The target was a bacterial hydrogenase expression/formation protein: MAELIDRLTEQLGYPLLDQSSFDEFIQDQPFSVLFFTEDPARFPESLDVAVILPELLKQFPQLTPAVISREAERSLQGRYNFTVWPTLVLLKQGRYLGAISKVQDWDLYLRDIESLLQREPTRNPGIGIPVVVNPQQTQPCG

The starting antibody Fv, with its heavy (HC) and light (LC) chains each numbered sequentially, was: VH: QITLKESGPTLVKPTQTLTLTCTFSGFSLSTYLVLLSWIRQPPGKALEWLASIMGRDLKLYNPSLKSRLTVTKDTSKNQVVLTMTNMDPVDTATYYCARGKLFTVDYWGQGTLVTVSS VL: DIQMTQSPSSLSTSVGDRVTITCRASQDIYKKLAWYQQKPGKAPKLLIYDATSLQSGVASRFSGSGSGTDFTFTISSLQPEDVATYFCQQALEFPLTFGQGTKLEIK

Modelled complex:
Amino acid sequence: MAELIDRLTEQLGYPLLDQSSFDEFIQDQPFSVLFFTEDPARFPESLDVAVILPELLKQFPQLTPAVISREAERSLQGRYNFTVWPTLVLLKQGRYLGAISKVQDWDLYLRDIESLLQREPTRNPGIGIPVVVNPQQTQPCG
Amino acid sequence: QITLKESGPTLVKPTQTLTLTCTFSGFSLSTYLVLLSWIRQPPGKALEWLASIMGRDLKLYNPSLKSRLTVTKDTSKNQVVLTMTNMDPVDTATYYCARGKLFTVDYWGQGTLVTVSS
Amino acid sequence: DIQMTQSPSSLSTSVGDRVTITCRASQDIYKKLAWYQQKPGKAPKLLIYDATSLQSGVASRFSGSGSGTDFTFTISSLQPEDVATYFCQQALEFPLTFGQGTKLEIK
């Protein structure tokens, strides 16, 4: 893990989530933002996001941040159906609001996060849920 | 090519408000984490960061001066304006407009000396 | 706020000498440190970013090293045109903070 990403968890106190801690964390938060970094040697833009994320979160104090451990990234990325890094995934009480991938212009981060915070949460985009008591119109896994 | 140029008064009386304009070209404030900053340097002294703007909406101010500073922009003219109230002789300095990528400043304007005296 | 302490405050050496200037941060800034050159009456010029990376167009006699809190700037062989004030800047967080500078003169 690059030192700038370690700063988030070791200095700023952001939770580092693995497979076992992930689901409990996201259910406990009214709003969460999950930071998927991949290997910063291969995806150096993850370091730029690591530098700016604390400033972004000052604009959105309702978001509770967490960093996804390298070991858990592969198993979790499929849940949210993204293939580029870095990616920020926003959730409301564990339910999917949307994702922001790669480094964005500052104004786009603000606009997109504001929009996602107003959105009704949906099912995860990468996984269909085959058993529901109420009819569901969403076809995420077609 | 990236350019930045400061313009405004070179002499200001104590208690007056200083207004400086930075006119820039060759980049956009909406581009990838570009930061435009106002930084001053009193004669013979260290550089002091005053304020920054990133994108269209993020404005940050030096906490020790924040009550006296305002940064605004006019994207149609590629201009950023610094306003600093209640000027005092200790505010005599060269004022720079500067561009950064993230927090590293990579391009500086030529600077403008502002003298505050009666 | 991150305080930047720079030493020495001034330095007088001969052409061809090796020059070493240090910068200390009050807390860990990783490699987010920049070095600038400011010639008299001119705006600063970026020489080194991220502690060790040479800015495009900058002479190879300039170098930087360090991480964490302790950083070093080196001119391997001083040239007459290197007479200037040199200073560091932490590039990790707001507020942006600068070292007080090192005035370099030729003896």
């Amino acid at each position: 893990m690059a030192e700038l990403i370690d700063r988030l968890t070791e200095q700023l106190g952001y939770p580092l989530l693995d497979q076992s801690s992930f689901d409990e964390f996201i259910q406990d938060q009214p709003f969460s933002v999950l930071f998927f970094t991949e290997d910063p040697a291969r995806f150096p833009e993850s370091l730029d996001v690591a530098v700016i994320l604390p400033e972004l979160l000052k604009q959105f104090p309702q978001l509770t941040p967490a960093v996804i451990s390298r070991e858990a990234e592969r198993s979790l990325q499929g849940r949210y159906n993204f293939t580029v890094w870095p990616t920020l995934v926003l959730l409301k009480q564990g339910r999917y609001l949307g994702a922001i991938s790669k480094v964005q212009d500052w104004d786009l981060y603000l606009r997109d996060i504001e929009s996602l915070l107003q959105r009704e949460p949906t099912r995860n985009p990468g996984i269909g849920i085959p058993v529901v008591v109420n009819p569901q119109q969403t076809q995420p896994c077609g | 090519q990236i350019t930045l140029k400061e313009s405004g008064p070179t002499l200001v009386k104590p208690t007056q408000t200083l207004t400086l304009t930075c006119t820039f070209s060759g980049f956009s404030l909406s581009t990838y984490l570009v930061l435009l900053s106002w930084i001053r340097q009193p004669p013979g002294k260290a550089l002091e960061w005053l304020a920054s703007i990133m994108g269209r909406d993020l404005k940050l101010y030096n906490p020790s001066l924040k009550s006296r500073l305002t940064v605004t922009k006019d994207t149609s003219k590629n201009q950023v304006v610094l306003t600093m109230t209640n000027m005092d002789p200790v505010d005599t300095a060269t004022y720079y407009c500067a561009r950064g990528k993230l927090f590293t400043v990579d391009y500086w304007g030529q600077g403008t000396l502002v003298t505050v005296s009666s | 706020d991150i305080q930047m302490t720079q030493s020495p405050s001034s330095l007088s050496t001969s052409v061809g000498d090796r020059v070493t200037i240090t910068c200390r941060a009050s807390q860990d800034i990783y490699k987010k440190l920049a070095w600038y050159q400011q010639k008299p009456g001119k705006a600063p010029k970026l020489l080194i970013y991220d502690a060790t990376s040479l800015q495009s167009g900058v002479a190879s006699r300039f170098s930087g090293s360090g991480s964490g809190t302790d950083f070093t700037f080196t001119i391997s062989s001083l040239q007459p045109e290197d007479v200037a004030t040199y200073f560091c800047q932490q590039a990790l967080e707001f507020p942006l903070t600068f070292g007080q500078g090192t005035k370099l003169e030729i003896k």

All structures and binding effects described here were predicted by computation, and none was measured.

The first round tested HC Phe103Ala, removing a CDR-H3 ring that lay against target Val51. The change was expected to reduce affinity, and the starting design remained the running best. No reliable binding pose emerged, possibly because alanine was too short to cover this hydrophobic spot on a target helix.

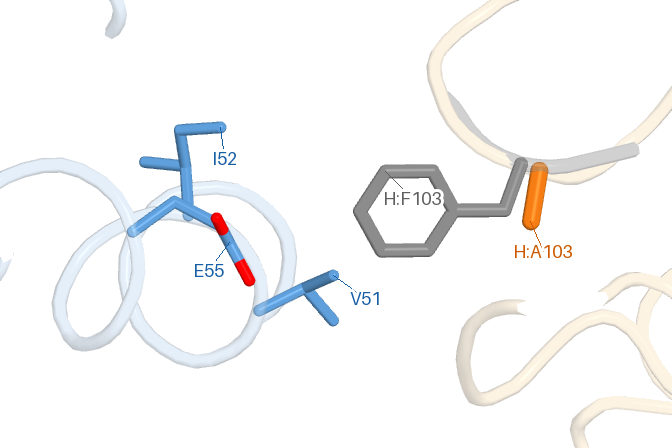
HC Phe103Ala beside target Val51, Ile52 and Glu55, with the old side chain gray, the new one orange and target residues blue. These views use one predicted model apiece and draw its polar contacts as dashes; only those that persist from model to model count as bonds in the text.

Round two, HC Arg56Glu, reversed the charge of a CDR-H2 residue that met target Asp107 through packing, a salt bridge and a backbone hydrogen bond. It was expected to enhance affinity greatly, and the variant became the running best. Glutamate kept the backbone bond but put two negative charges close together, so local chemistry did not explain the gain. The pose shifted, however, and HC Leu33 now packed against target Trp106, suggesting that the benefit came from a better fit elsewhere.

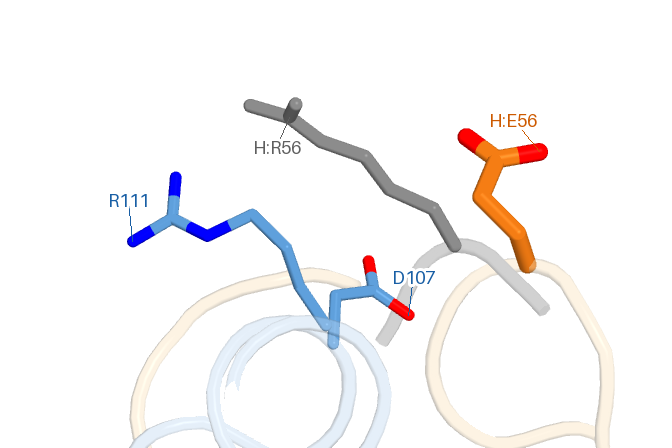
HC Arg56Glu with target Asp107 and Arg111.

HC Glu56Pro then replaced the new glutamate, whose backbone bonded to target Asp107. A large reduction in affinity was expected, and glutamate stayed. The antibody could not be placed with confidence. Proline lacks an amide hydrogen and restricts the backbone, either of which could have disturbed the loop.

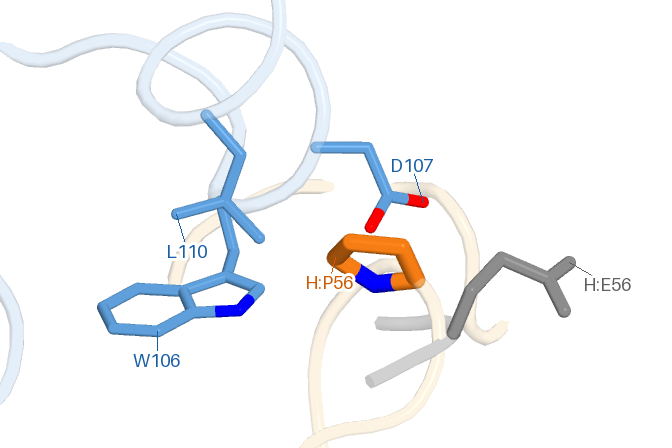
HC Glu56Pro laid onto the earlier pose, with target Trp106, Asp107 and Leu110.

In round four, LC Leu92Met altered a CDR-L3 residue resting on target Arg7. This was expected to reduce affinity sharply and was not kept. The model gave no dependable pose, but the flexible, unbranched methionine may have supported the arginine side chain less well than leucine.

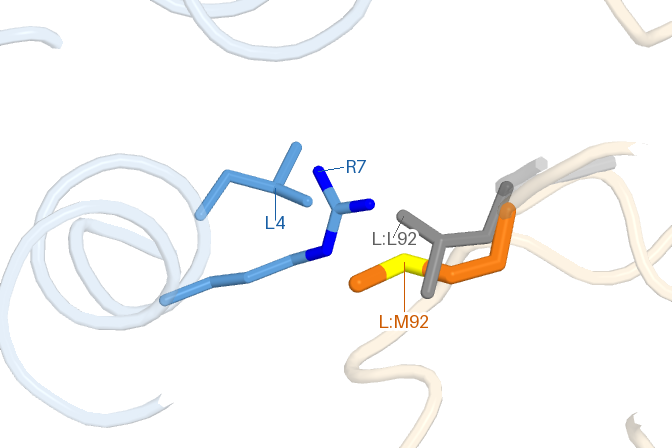
LC Leu92Met laid onto the earlier pose, with target Leu4 and Arg7.

Next came HC Ser30Phe, at a CDR-H1 position that only grazed target Asp105 and Asp107. Affinity was expected to stay about the same, so the running best kept serine. The ring did pack on Asp107, but a nonpolar group probably had little to gain from a charged partner.

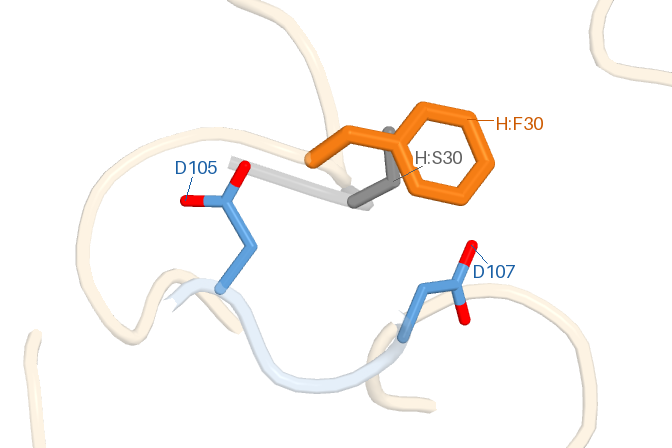
HC Ser30Phe with target Asp105 and Asp107.

Round six, HC Glu56Ser, put a small neutral residue in place of the glutamate that sat near target Asp107 and bonded to it through the backbone. The change was expected to reduce affinity strongly and was discarded. The antibody took a different pose, with serine hydrogen-bonded to target Asp48. Simply being rid of arginine was therefore not enough. Glutamate seemed to favor a particular placement, for reasons its contacts did not reveal.

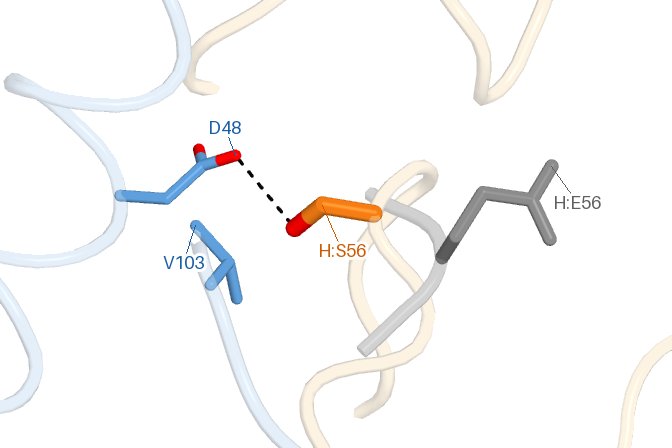
HC Glu56Ser with target Asp48 and Val103, the earlier binder laid onto the new pose.

LC Leu92Phe brought an aromatic ring to the position where leucine leaned on target Arg7. Expected affinity fell steeply, and leucine was retained. No convincing complex was predicted. Together with the methionine result, this suggested that the site depended on leucine's shape as well as its hydrophobicity.

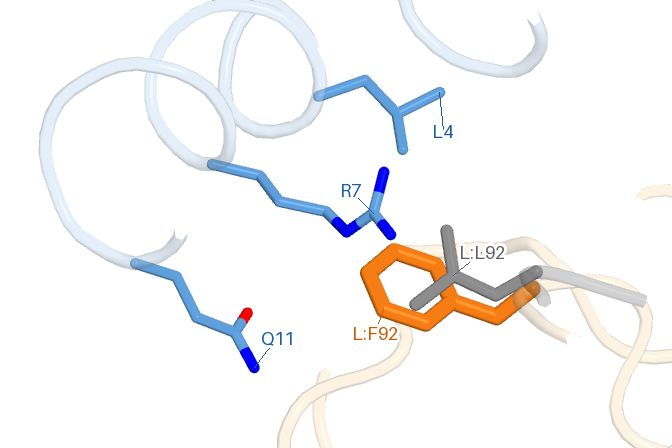
LC Leu92Phe overlaid on the earlier pose, with target Leu4, Arg7 and Gln11.

The eighth round made LC Tyr30Leu in CDR-L1, where tyrosine lay across Glu3, Leu4 and Arg7 of the target's N-terminal helix. It was expected to reduce affinity greatly and was dropped. The variant's pose was uncertain, though a broad, flat ring plausibly spanned neighboring helical turns in a way leucine could not.

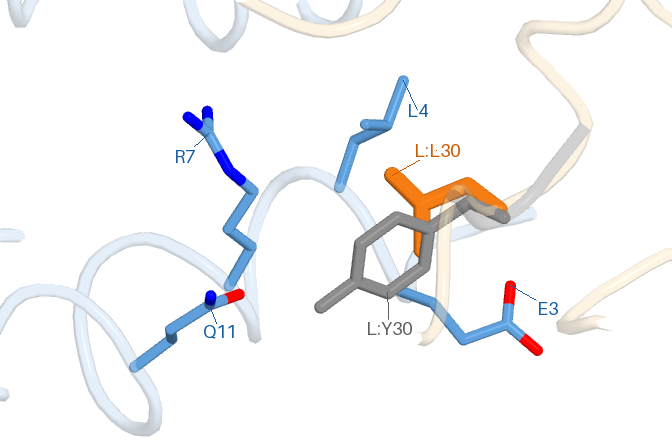
LC Tyr30Leu overlaid on the earlier pose, with target Glu3, Leu4, Arg7 and Gln11.

HC Asp57Ile placed a hydrophobic side chain at a CDR-H2 position in marginal contact with target Leu110. The prediction was for much reduced affinity, so aspartate remained. No pose could be trusted, and so faint an original contact did not account for the loss. Aspartate may have supported a loop conformation that beta-branched isoleucine adopted poorly.

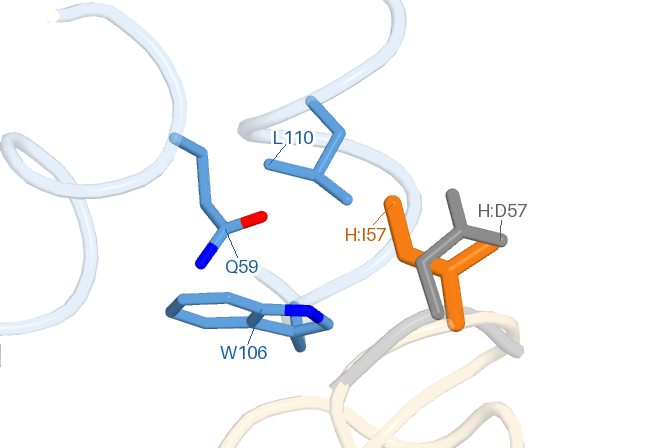
HC Asp57Ile laid onto the earlier pose, with target Gln59, Trp106 and Leu110.

In round ten, HC Leu60Tyr enlarged a CDR-H2 residue that just reached target Glu55. This was expected to reduce affinity and was not carried forward. Tyrosine packed on Glu55 and hydrogen-bonded to its backbone, but HC Leu33 lost its packing on target Val103, as did HC Leu102 on target Asp48. The new contacts apparently did not repay those losses.

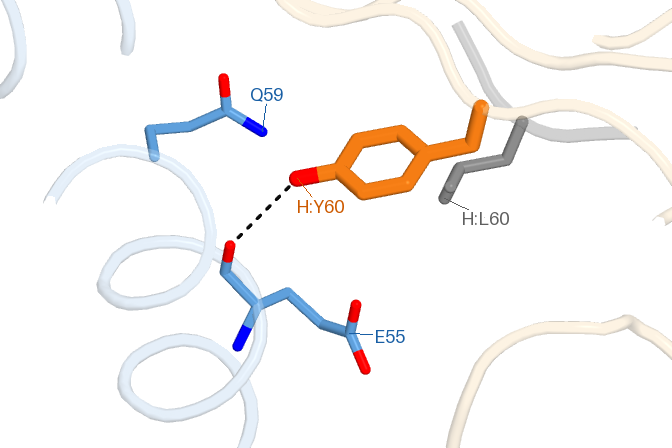
HC Leu60Tyr with target Glu55 and Gln59.

HC Tyr32Ser followed in CDR-H1. On the target, the tyrosine hydrogen-bonded to Asp48, packed on Val103 and made backbone hydrogen bonds with Asp105 and Trp106. Reduced affinity was expected, leaving the running best unchanged. Serine preserved only the backbone bond to Asp105, presumably because it lacked both the ring's surface and the reach of its hydroxyl.

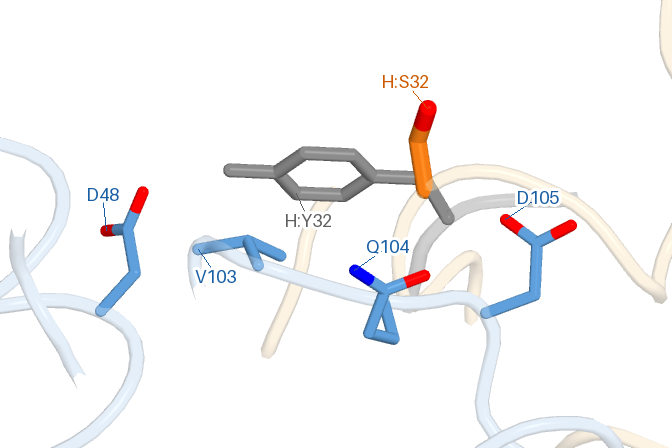
HC Tyr32Ser with target Asp48, Val103, Gln104 and Asp105.

Round twelve, HC Tyr32Thr, replaced the same tyrosine, which linked target Asp48 to the stretch from Val103 to Trp106. It was expected to reduce affinity severely, and tyrosine stayed. Unlike serine, threonine yielded no well-defined pose. Both lacked the ring, and threonine's branching may additionally have strained the backbone.

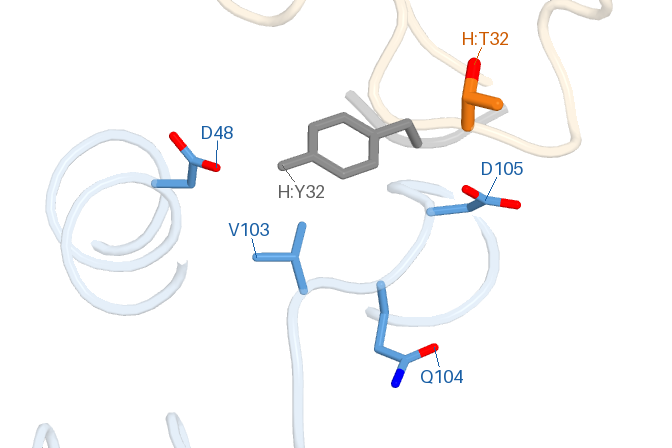
HC Tyr32Thr overlaid on the earlier pose, with target Asp48, Val103, Gln104 and Asp105.

HC Leu58Tyr exchanged a CDR-H2 leucine that sat against target Trp106. The change was expected to enhance affinity, and it joined HC Arg56Glu in the running best. Tyrosine kept the Trp106 contact, packed on target Gln59 and hydrogen-bonded to target Glu55 and Gln59. It probably suited this boundary between nonpolar and polar surface, with the ring serving the tryptophan and the hydroxyl reaching the adjacent helix.

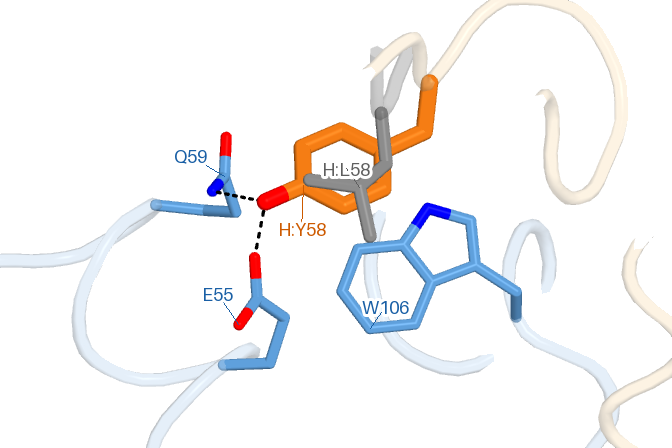
HC Leu58Tyr with target Glu55, Gln59 and Trp106.

On that background, LC Lys31Ile changed a CDR-L1 lysine that lay against target Met1. Expected affinity was essentially unaltered, and lysine was kept. Isoleucine made no consistent target contact, while LC Lys32 gained packing on target Val51. Either the two effects offset each other or the Met1 contact mattered little.

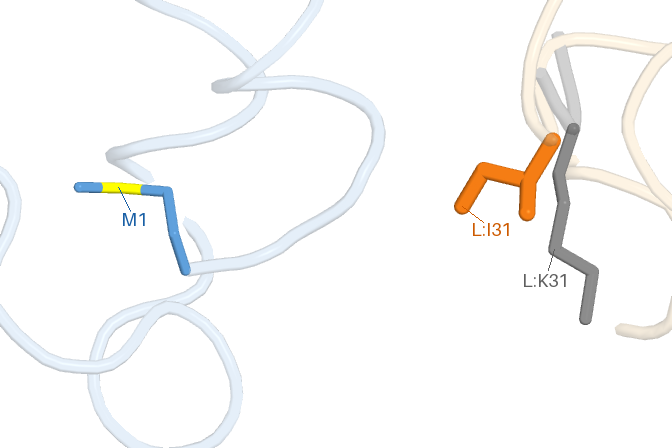
LC Lys31Ile with target Met1.

Round fifteen, HC Gly55Tyr, added a ring where a CDR-H2 glycine brushed target Trp106 and Asp107. It was expected to reduce affinity by a wide margin and was set aside. The model settled on no clear pose. There may have been too little room for tyrosine, or the loop may have needed glycine's backbone freedom.

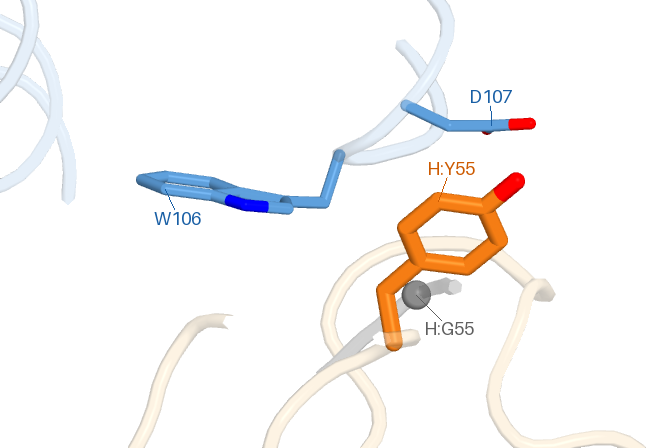
HC Gly55Tyr laid onto the earlier pose, with target Trp106 and Asp107.

The best design overall carried HC Arg56Glu/Leu58Tyr, a combination expected to enhance affinity greatly over the start: VH: QITLKESGPTLVKPTQTLTLTCTFSGFSLSTYLVLLSWIRQPPGKALEWLASIMGEDYKLYNPSLKSRLTVTKDTSKNQVVLTMTNMDPVDTATYYCARGKLFTVDYWGQGTLVTVSS VL: DIQMTQSPSSLSTSVGDRVTITCRASQDIYKKLAWYQQKPGKAPKLLIYDATSLQSGVASRFSGSGSGTDFTFTISSLQPEDVATYFCQQALEFPLTFGQGTKLEIK

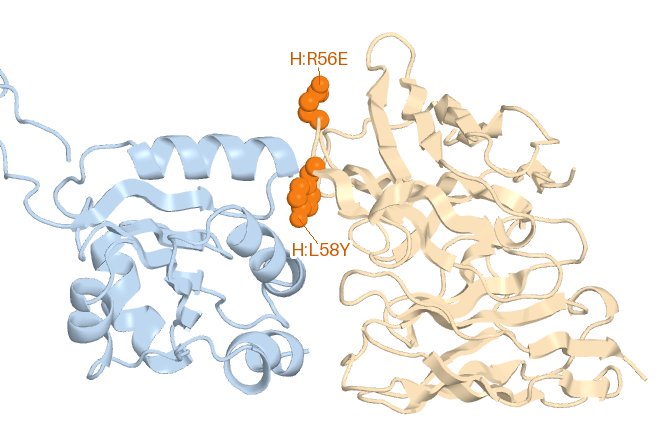
The final complex, with the target pale blue, the binder pale orange and the side chains of HC Arg56Glu/Leu58Tyr as orange spheres.

Taken together, the predictions favored a heavy chain that covered target Val51, Ile52, Val103 and Trp106 with large hydrophobic side chains. HC Phe103 fared better than alanine, while HC Leu33, Met54 and Leu102 also packed there but were never varied. Tyrosine was preferred at HC 32 and 58, where it could both pack and hydrogen-bond to nearby polar target residues. HC 56 favored glutamate over arginine, serine and proline, despite the like charge of target Asp107. Along the target's N-terminal helix, the predictions favored the ring of LC Tyr30 and the branched shape of LC Leu92, beside an untested salt bridge from LC Glu93 to target Arg7.

The predictions argued against shrinking the aromatic residues at HC 32, HC 103 and LC 30, swapping LC Leu92 for methionine or phenylalanine, and placing bulky groups at HC Gly55 or Asp57. Added rings at HC 30 and 60 made new contacts without improving expected affinity, so a new contact was best judged alongside its effect on the rest of the interface.